# Recognition of a PAS domain-containing protein by a helical minibinder

The target was a PAS domain-containing protein from an Acidimicrobiia bacterium.

Target sequence: MAQQPIELILLKQWATYIAIPLWIMDEAGNLVFYNEPAESVLGERFDEAGRINAEDLADKFQTRGIDGEPLESKELPIMVALTEGHPAHLALQIRSVDGEWREIQVSAIPIEGEGGRHLGAFAMFWETSQP

Starting binder sequence: MNIDDFTKEEIIKESKDLVKRIKKQLKEWIEDSDGNKEKIEEFIKEFDEPFDKEVAKLEEEEDD

The predicted pose of the binder on its target:
């Protein structure tokens, strides 16, 4: 298997200490890590879910707009950061594995290495109270 | 490349450079973000402490 860039390895290490839910994606769009605060929102431990290929991700963690309208993967902030190379933010709903939809705000940025190398993207998110 | 190809000093430098790039992106973006500025600022603060601890551990591993 291809080895991950040192920047992703380091970011995964730091994410374990961060109290904000954080989700890391490699250059190919595979989910390679999410931290313990993210596990509370998603409903599954990362060491049980493991790495999830990009093609399987939408089936695993379903998303929709705040109003319940469909949301295409390319509109997700982490996908915008990954494919367009700039930060993005969006409020959306994500379905946890227990079946409940949770409203979250998501902010994502690209992971850039030395010389502007594109290495992936990461997102921070937090749950908002529903009325 | 893999992490074994780097010296400890290079790992520390790459870590500092990565954090600096992330913080710069977030700070520049705060001016454009709608309604999430406080959370981005909170993240920046939380990111610094774990990073400083990891760098300090790497530097201490030269303990005799």
């Amino acid at each position: 298997m291809a080895q991950q860039p040192i920047e992703l390895i380091l970011l995964k290490q730091w994410a374990t200490y961060i109290a904000i839910p954080l989700w890391i994606m490699d250059e190919a769009g595979n989910l390679v890590f999410y931290n313990e605060p993210a596990e509370s929102v998603l409903g599954e431990r990362f060491d049980e879910a493991g790495r999830i290929n990009a093609e399987d991700l939408a089936d695993k963690f379903q998303t929709r707009g705040i109003d319940g309208e469909p949301l295409e993967s390319k509109e997700l902030p982490i996908m915008v950061a990954l494919t367009e190379g700039h930060p993005a933010h969006l409020a959306l709903q994500i379905r946890s594995v227990d079946g409940e939809w949770r409203e979250i705000q998501v902010s994502a940025i690209p992971i850039e290495g030395e010389g502007g190398r594109h290495l992936g993207a990461f997102a921070m998110f937090w749950e908002t109270s529903q009325p | 490349m893999n992490i074994d190809d780097f010296t400890k000093e290079e790992i520390i430098k790459e870590s500092k450079d990565l954090v600096k790039r992330i913080k710069k992106q977030l700070k520049e973006w705060i001016e454009d973000s709608d309604g999430n500025k406080e959370k981005i600022e909170e993240f920046i603060k939380e990111f610094d402490e774990p990073f400083d601890k990891e760098v300090a551990k790497l530097e201490e591993e030269e303990d005799d």

Every structure and every verdict on binding came from computational prediction, not measurement.

## The binder's N-terminal loop and the target's N-terminal helix

The binder was first modified by replacing phenylalanine 6 with glycine and phenylalanine 47 with histidine, and its predicted affinity fell. In the starting design, which remained the reference, Phe6 had rested on target Ile6 and Phe47 on target Leu11, Trp14 and Ile18. The variant could not be placed reliably on the target. Lost hydrophobic packing was a plausible cause, although neither replacement could be singled out.

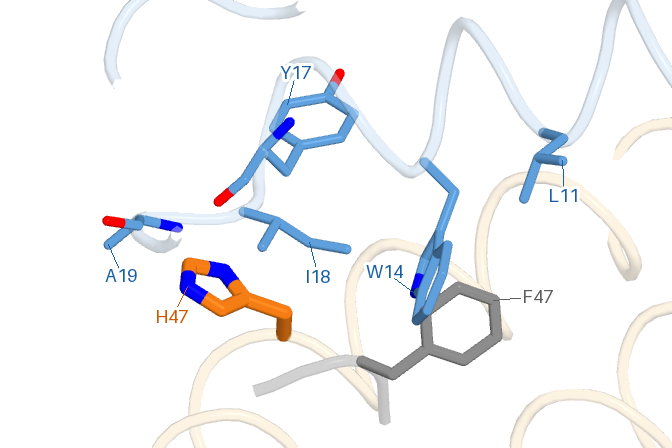
Phenylalanine 47 to histidine, with the old side chain in gray, the new one in orange and target residues, including Leu11, Trp14 and Ile18, in blue. Each close-up shows one of several predicted models, with close polar atoms joined by dashes; only those that persist from model to model count as bonds in the text.

With isoleucine 3 to leucine and phenylalanine 47 to leucine, the binder was predicted to hold the target more firmly. Ile3 had only grazed target Ile9, whereas Leu3 lay against target Ile6, Ile9, Leu10 and Gln13. Binder Leu47 kept only target Trp14 among its predecessor's partners. Moving the side-chain branch outward at position 3 may have suited this largely aliphatic patch, but that replacement was not tested alone. Both were carried into the new reference.

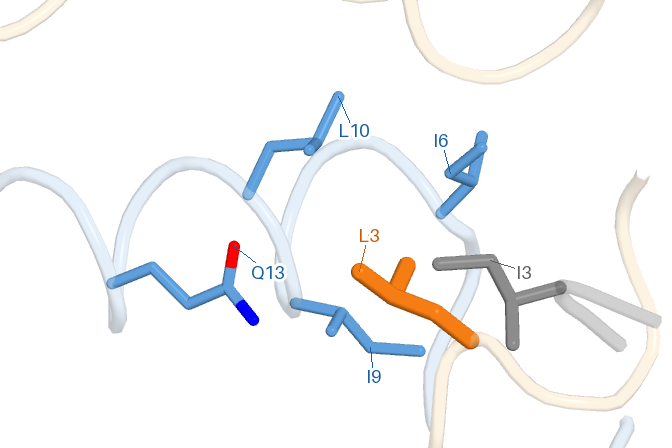
Isoleucine 3 to leucine, beside target Ile6, Ile9, Leu10 and Gln13.

A variant combining methionine 1 to phenylalanine, phenylalanine 6 to methionine, aspartate 17 to tyrosine and lysine 39 to arginine was compared with the reference, and its predicted binding was worse. Phe1 formed a backbone hydrogen bond with target Gln4 and touched target Pro5. Binder positions 6 and 39 kept their partners, and position 17 still had no steady one. Elsewhere, binder Arg21 and Leu47 lost their packing against target Glu112 and Trp14, respectively, which may have outweighed the new bond. The variant was set aside.

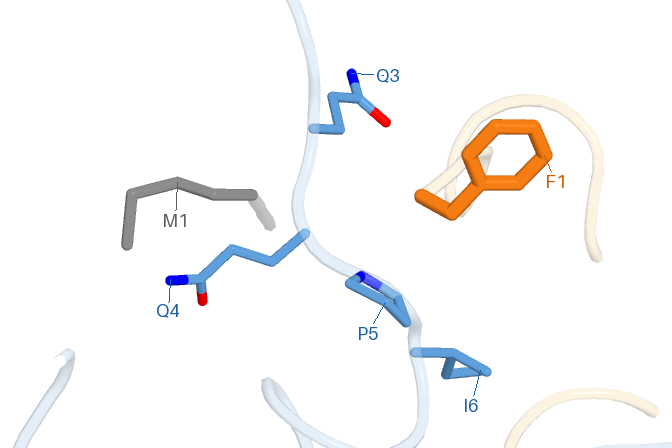
Methionine 1 to phenylalanine, near target Gln3, Gln4, Pro5 and Ile6, with the old binder laid onto the new pose.

With asparagine 2 to histidine and leucine 18 to histidine in place, the target was engaged about as well in the model as by the reference, which was retained. Position 2 still only brushed target Ile9. His18 preserved the packing against target Glu7 and Trp14 and added a hydrogen bond to the Glu7 backbone, while binder Gln25 bonded to the backbone of target Pro110. Packing lost by binder Arg21 and Phe51 may have offset these gains.

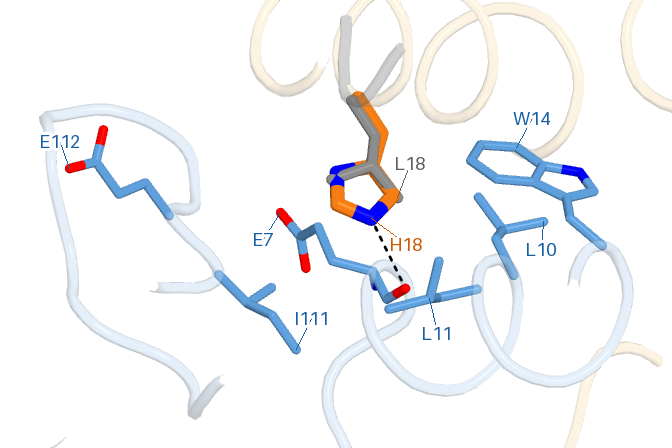
Leucine 18 to histidine, among target Glu7, Leu10, Leu11 and Trp14.

When the binder was modified through aspartate 5 to glutamate, its computed affinity held steady. Asp5 had no lasting contact, and the longer Glu5 just reached target Gln3. The same charge on the fringe of the interface apparently mattered little, despite added packing by binder Met1 and Pro50. The reference stood.

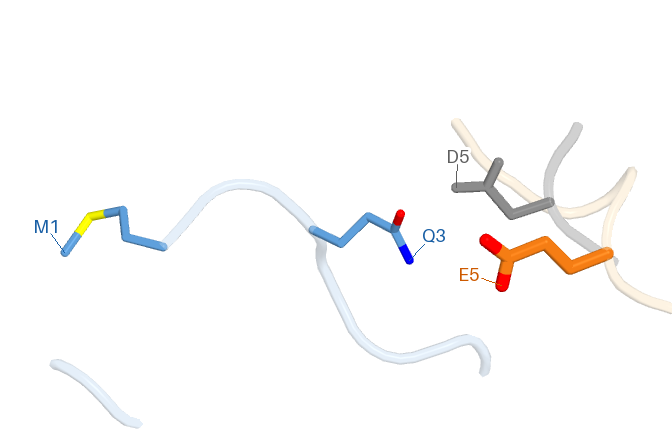
Aspartate 5 to glutamate, near target Met1 and Gln3.

## Along the binder's two helices

With leucine 26 to proline, the binder was predicted to hold the target less firmly. Leu26 had leaned on Ile109 in a target strand, which proline scarcely reached. Proline also lacks the amide hydrogen needed for helical hydrogen bonding, so it may have disturbed the binder's first helix. Contacts shifted in the second helix too, where Phe43 and Glu46 lost target Ile20. Leu26 was kept.

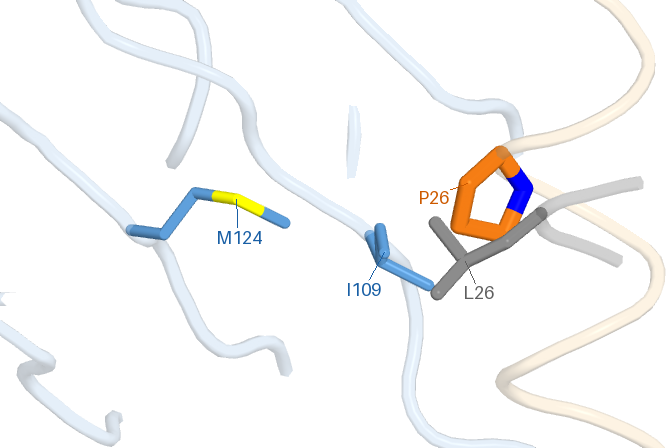
Leucine 26 to proline, beside target Ile109 and Met124.

The variant with phenylalanine 6 to tyrosine and tryptophan 29 to phenylalanine was judged equivalent to the reference in predicted binding. Tyr6 still met target Ile6. Phe29 covered target Pro87, Ala88 and His89 but gave up the tryptophan's contacts with target Ser107 and Ile109. Another aromatic ring thus seemed adequate at each position, although neither replacement was adopted.

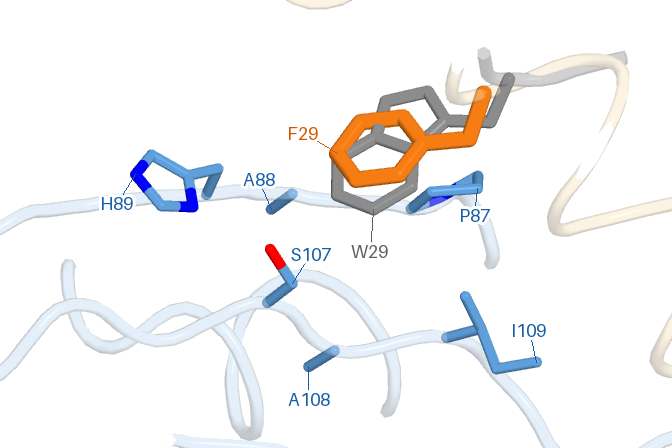
Tryptophan 29 to phenylalanine, with target Pro87, Ala88, His89, Ser107 and Ile109.

With proline 50 to alanine in place, the target was predicted to be engaged better than by the reference. Pro50 had touched target Tyr17, and Ala50 reached target Trp14 as well. Nearby, binder Lys53 gained contact with that tyrosine and binder Glu54 with that tryptophan, although binder Glu46 and Phe51 lost some packing. Removing the proline probably let the second helix settle more favorably against the target's aromatic side chains. This variant became the reference.

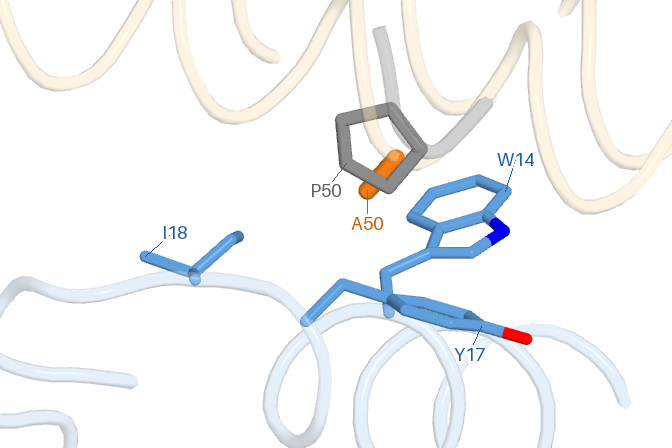
Proline 50 to alanine, beside target Trp14, Tyr17 and Ile18.

The binder was next modified through phenylalanine 43 to leucine and glutamate 54 to aspartate, and its expected affinity stayed about level. Leu43 retained target Ile18, Ile20, Phe122 and Met124 but no longer reached target Leu22. Glu54 had packed against target Trp14 and Tyr17 and bonded to the latter, whereas Asp54 hydrogen-bonded to both and to target Gln13. Each replacement preserved the side chain's general character, which may explain the tolerance. The reference was unchanged.

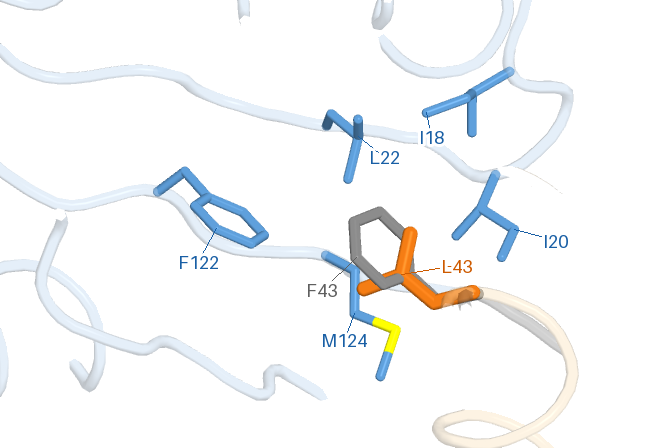
Phenylalanine 43 to leucine, among target Ile18, Ile20, Leu22, Phe122 and Met124.

With arginine 21 to proline, glutamate 46 to valine, lysine 53 to valine and glutamate 54 to leucine, the modelled binder held the target far less firmly. Arg21 had formed a salt bridge with target Glu7 and a hydrogen bond to the backbone of target Glu112, while Pro21 made no stable contact. Val46 and Leu54 could not keep the hydrogen bonds to the target's Ala19 backbone and Tyr17, although Val53 still touched that tyrosine. The lost polar contacts and a proline within a helix probably both contributed, and the variant was discarded.

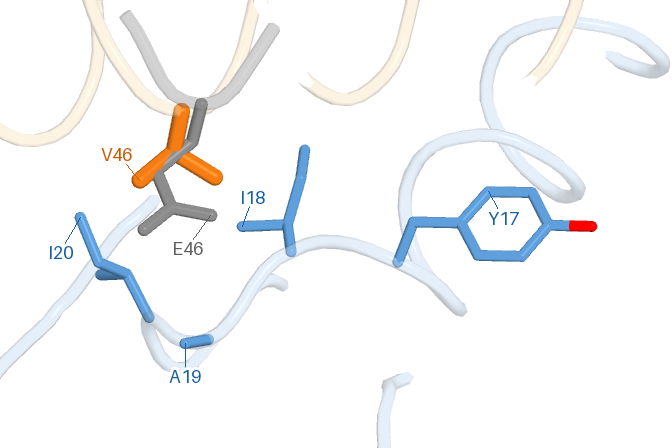
Glutamate 46 to valine, beside target Tyr17, Ile18, Ala19 and Ile20.

A variant bearing phenylalanine 6 to threonine, glutamate 14 to alanine, isoleucine 22 to alanine and phenylalanine 43 to valine was assessed against the reference, and its predicted binding was far worse. No dependable arrangement of the complex emerged. In the reference, which was kept, Phe6 covered target Ile6, Ile22 met target Ile109 and Phe122, and Phe43 filled the adjoining hydrophobic pocket. Shrinking them together presumably cost more than any relief from removing binder Glu14's negative charge near target Glu7.

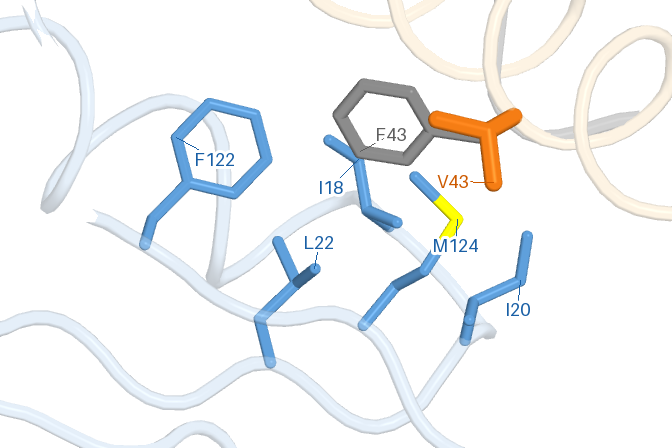
Phenylalanine 43 to valine, with the variant laid onto the earlier design's pose among target Ile18, Ile20, Leu22, Phe122 and Met124.

## Target Trp14 and the face of the strands

With serine 15 to glutamine, valine 19 to leucine, asparagine 36 to glutamine and phenylalanine 43 to methionine in place, predicted engagement of the target improved. Ser15 had simply touched target Trp14, but Gln15 hydrogen-bonded to it and also reached target Leu10. Leu19 stayed on the same tryptophan, and Gln36 kept the bond to target His89 while losing target Trp126. The flexible Met43 shifted from the phenylalanine's pocket toward target Ser107, Ile109 and Trp126, retaining Met124, and binder Glu42 gained a hydrogen bond to that Trp126. The credit could not be apportioned, and all four replacements entered the reference.

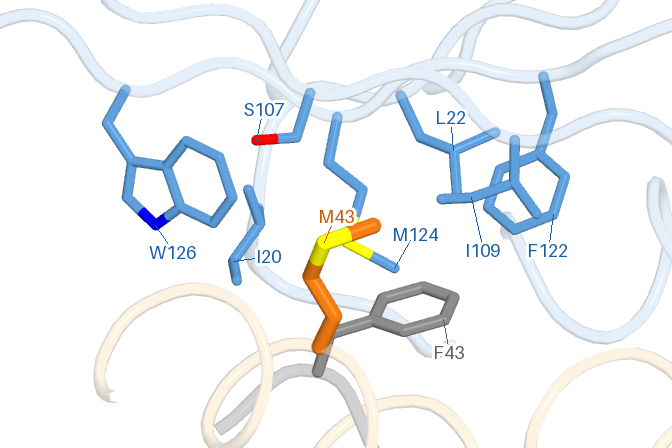
Phenylalanine 43 to methionine, with target Ile20, Ser107, Ile109, Phe122, Met124 and Trp126.

When the binder was modified through leucine 19 to valine, arginine 21 to glutamine, lysine 39 to isoleucine and glutamate 42 to leucine, its predicted affinity fell steeply. Val19 still met target Trp14. Gln21 kept the bond to the backbone of target Glu112 but, being neutral, lost the salt bridge to target Glu7. Ile39 no longer reached target Gln105, and Leu42 could not hydrogen-bond to target Trp126. The remaining packing apparently could not compensate, and the reference stayed in place.

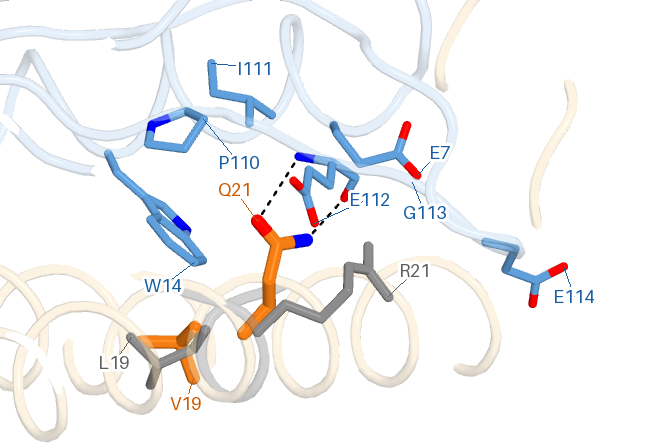
Arginine 21 to glutamine and leucine 19 to valine, with target Glu7, Trp14, Glu112 and Gly113.

With lysine 39 to arginine alone, the binder was predicted to hold the target about as firmly. Lys39 had lain against target Gln105 and Trp126, and Arg39 hydrogen-bonded to the former while resting on the latter. Either long, positively charged side chain seemed to serve, and lysine was retained.

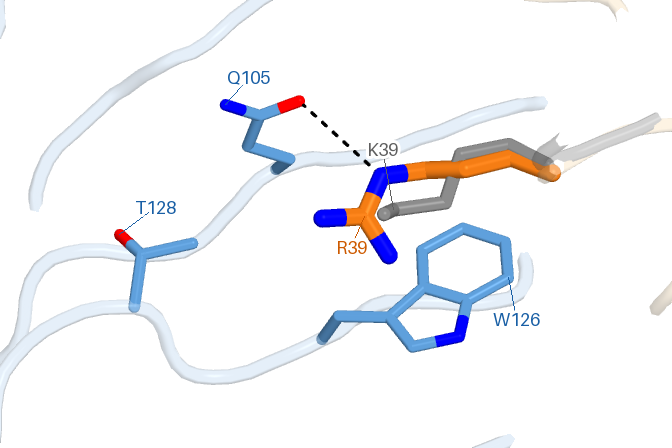
Lysine 39 to arginine, beside target Gln105, Trp126 and Thr128.

The variant with glutamine 15 to histidine and glutamine 25 to isoleucine was compared with the reference, and its computed binding was better. His15 reproduced the glutamine's packing against target Leu10 and Trp14, along with the hydrogen bond to the latter. Ile25 gave up a bond to the backbone of target Pro110, but kept the packing against target Ile109 and Pro110 and extended it to Pro87. This nonpolar patch plausibly suited isoleucine, although the more rigid histidine may also have helped. Both were carried forward.

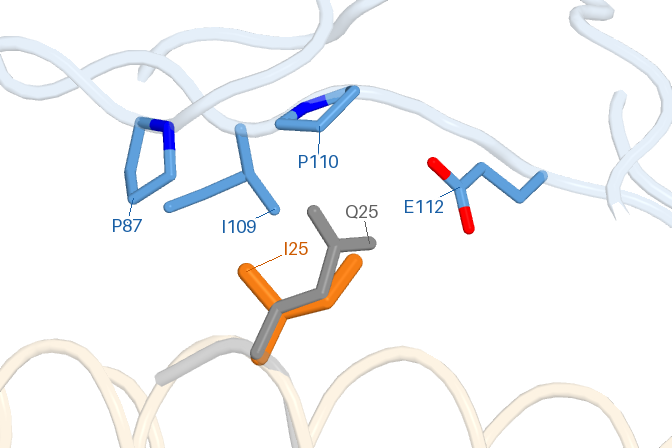
Glutamine 25 to isoleucine, with target Pro87, Ile109 and Pro110.

## The edge by target Ile20 and Trp126

With leucine 19 to methionine and glutamate 42 to alanine in place, the target was engaged far worse in the model than by the reference. Met19 remained on target Trp14, but Ala42 hardly reached target Ile20 and lost the hydrogen bond to target Trp126. Binder Met43 moved from target Ser107 and Ile109 toward Ile20, and binder Lys39 lost its packing against target Gln105. Shortening residue 42 may have unsettled its neighbors, though a cost from Met19 could not be excluded. Neither replacement was kept.

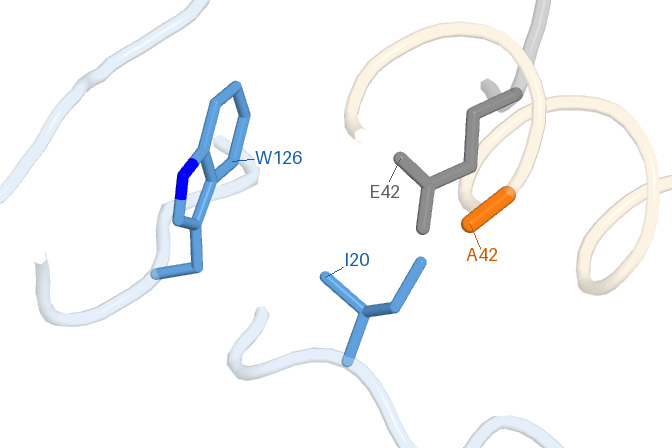
Glutamate 42 to alanine, with target Ile20 and Trp126.

The binder was then modified through glutamate 46 to glutamine, and its predicted affinity held steady, leaving the reference as it was. Gln46 stayed against target Ile18 and Ile20 but lost the bond to the backbone of target Ala19. Binder Glu42 also lost its contacts with target Ile20 and Trp126. The contacts did not explain why these losses went unpenalized, and the result cautioned against treating either hydrogen bond as essential.

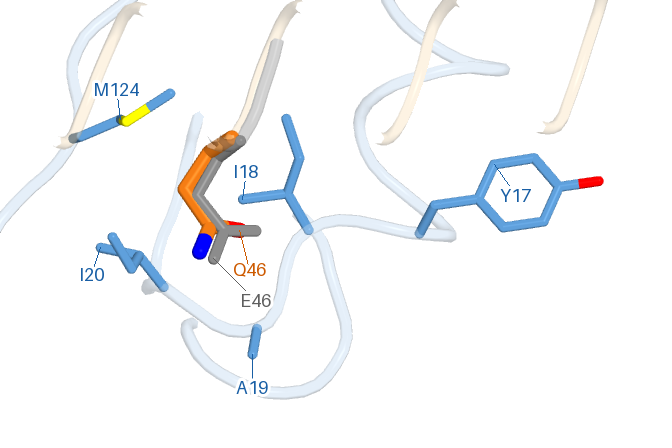
Glutamate 46 to glutamine, beside target Ile18, Ala19 and Ile20.

With lysine 39 to arginine, now on the updated reference, the binder was again expected to hold the target about as firmly. Here it was the lysine that hydrogen-bonded to target Gln105, while arginine kept only the packing against target Gln105 and Trp126. That bond had thus come and gone with little apparent effect, and Lys39 remained.

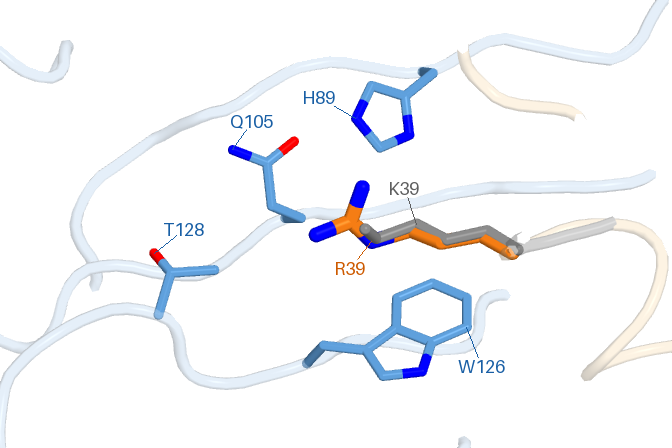
Lysine 39 to arginine, with target His89, Gln105, Trp126 and Thr128.

## The interface as a whole

The best design was the variant that introduced His15 and Ile25, having inherited Leu3, Leu19, Gln36, Met43, Leu47 and Ala50. Its predicted binding was far better than that of the starting design, and its interface was modelled with confidence.

Final binder sequence: MNLDDFTKEEIIKEHKDLLKRIKKILKEWIEDSDGQKEKIEEMIKELDEAFDKEVAKLEEEEDD

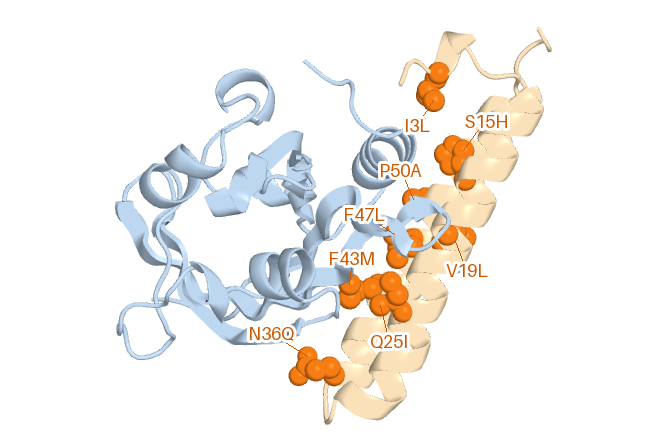
The whole final complex, with the target in pale blue, the binder in pale orange and the side chains that differ from the start as orange spheres.

The predictions favored a binder that covered both the target's N-terminal helix and its strands. Along that helix, they favored leucine at binder position 3 against target Ile6 and Ile9, and a cluster around target Trp14 made of nonpolar binder residues at 18, 19, 47 and 50 and polar ones at 15 and 54. On and beside the strands, they favored aliphatic side chains at binder positions 22, 25 and 26, an aromatic ring at 29, an amide at 36 facing target His89, and a sizeable hydrophobic residue such as methionine at 43. Only alanine at 50 was shown to help by itself.

Around this packing, the predictions favored keeping binder Arg21 opposite target Glu7, lysine or arginine at 39, and glutamate at 42, although positions 21 and 42 were only ever changed alongside others. They argued against proline within the binder's helices, against shrinking several hydrophobic side chains together, and against wholesale exchange of charged interface residues for neutral ones.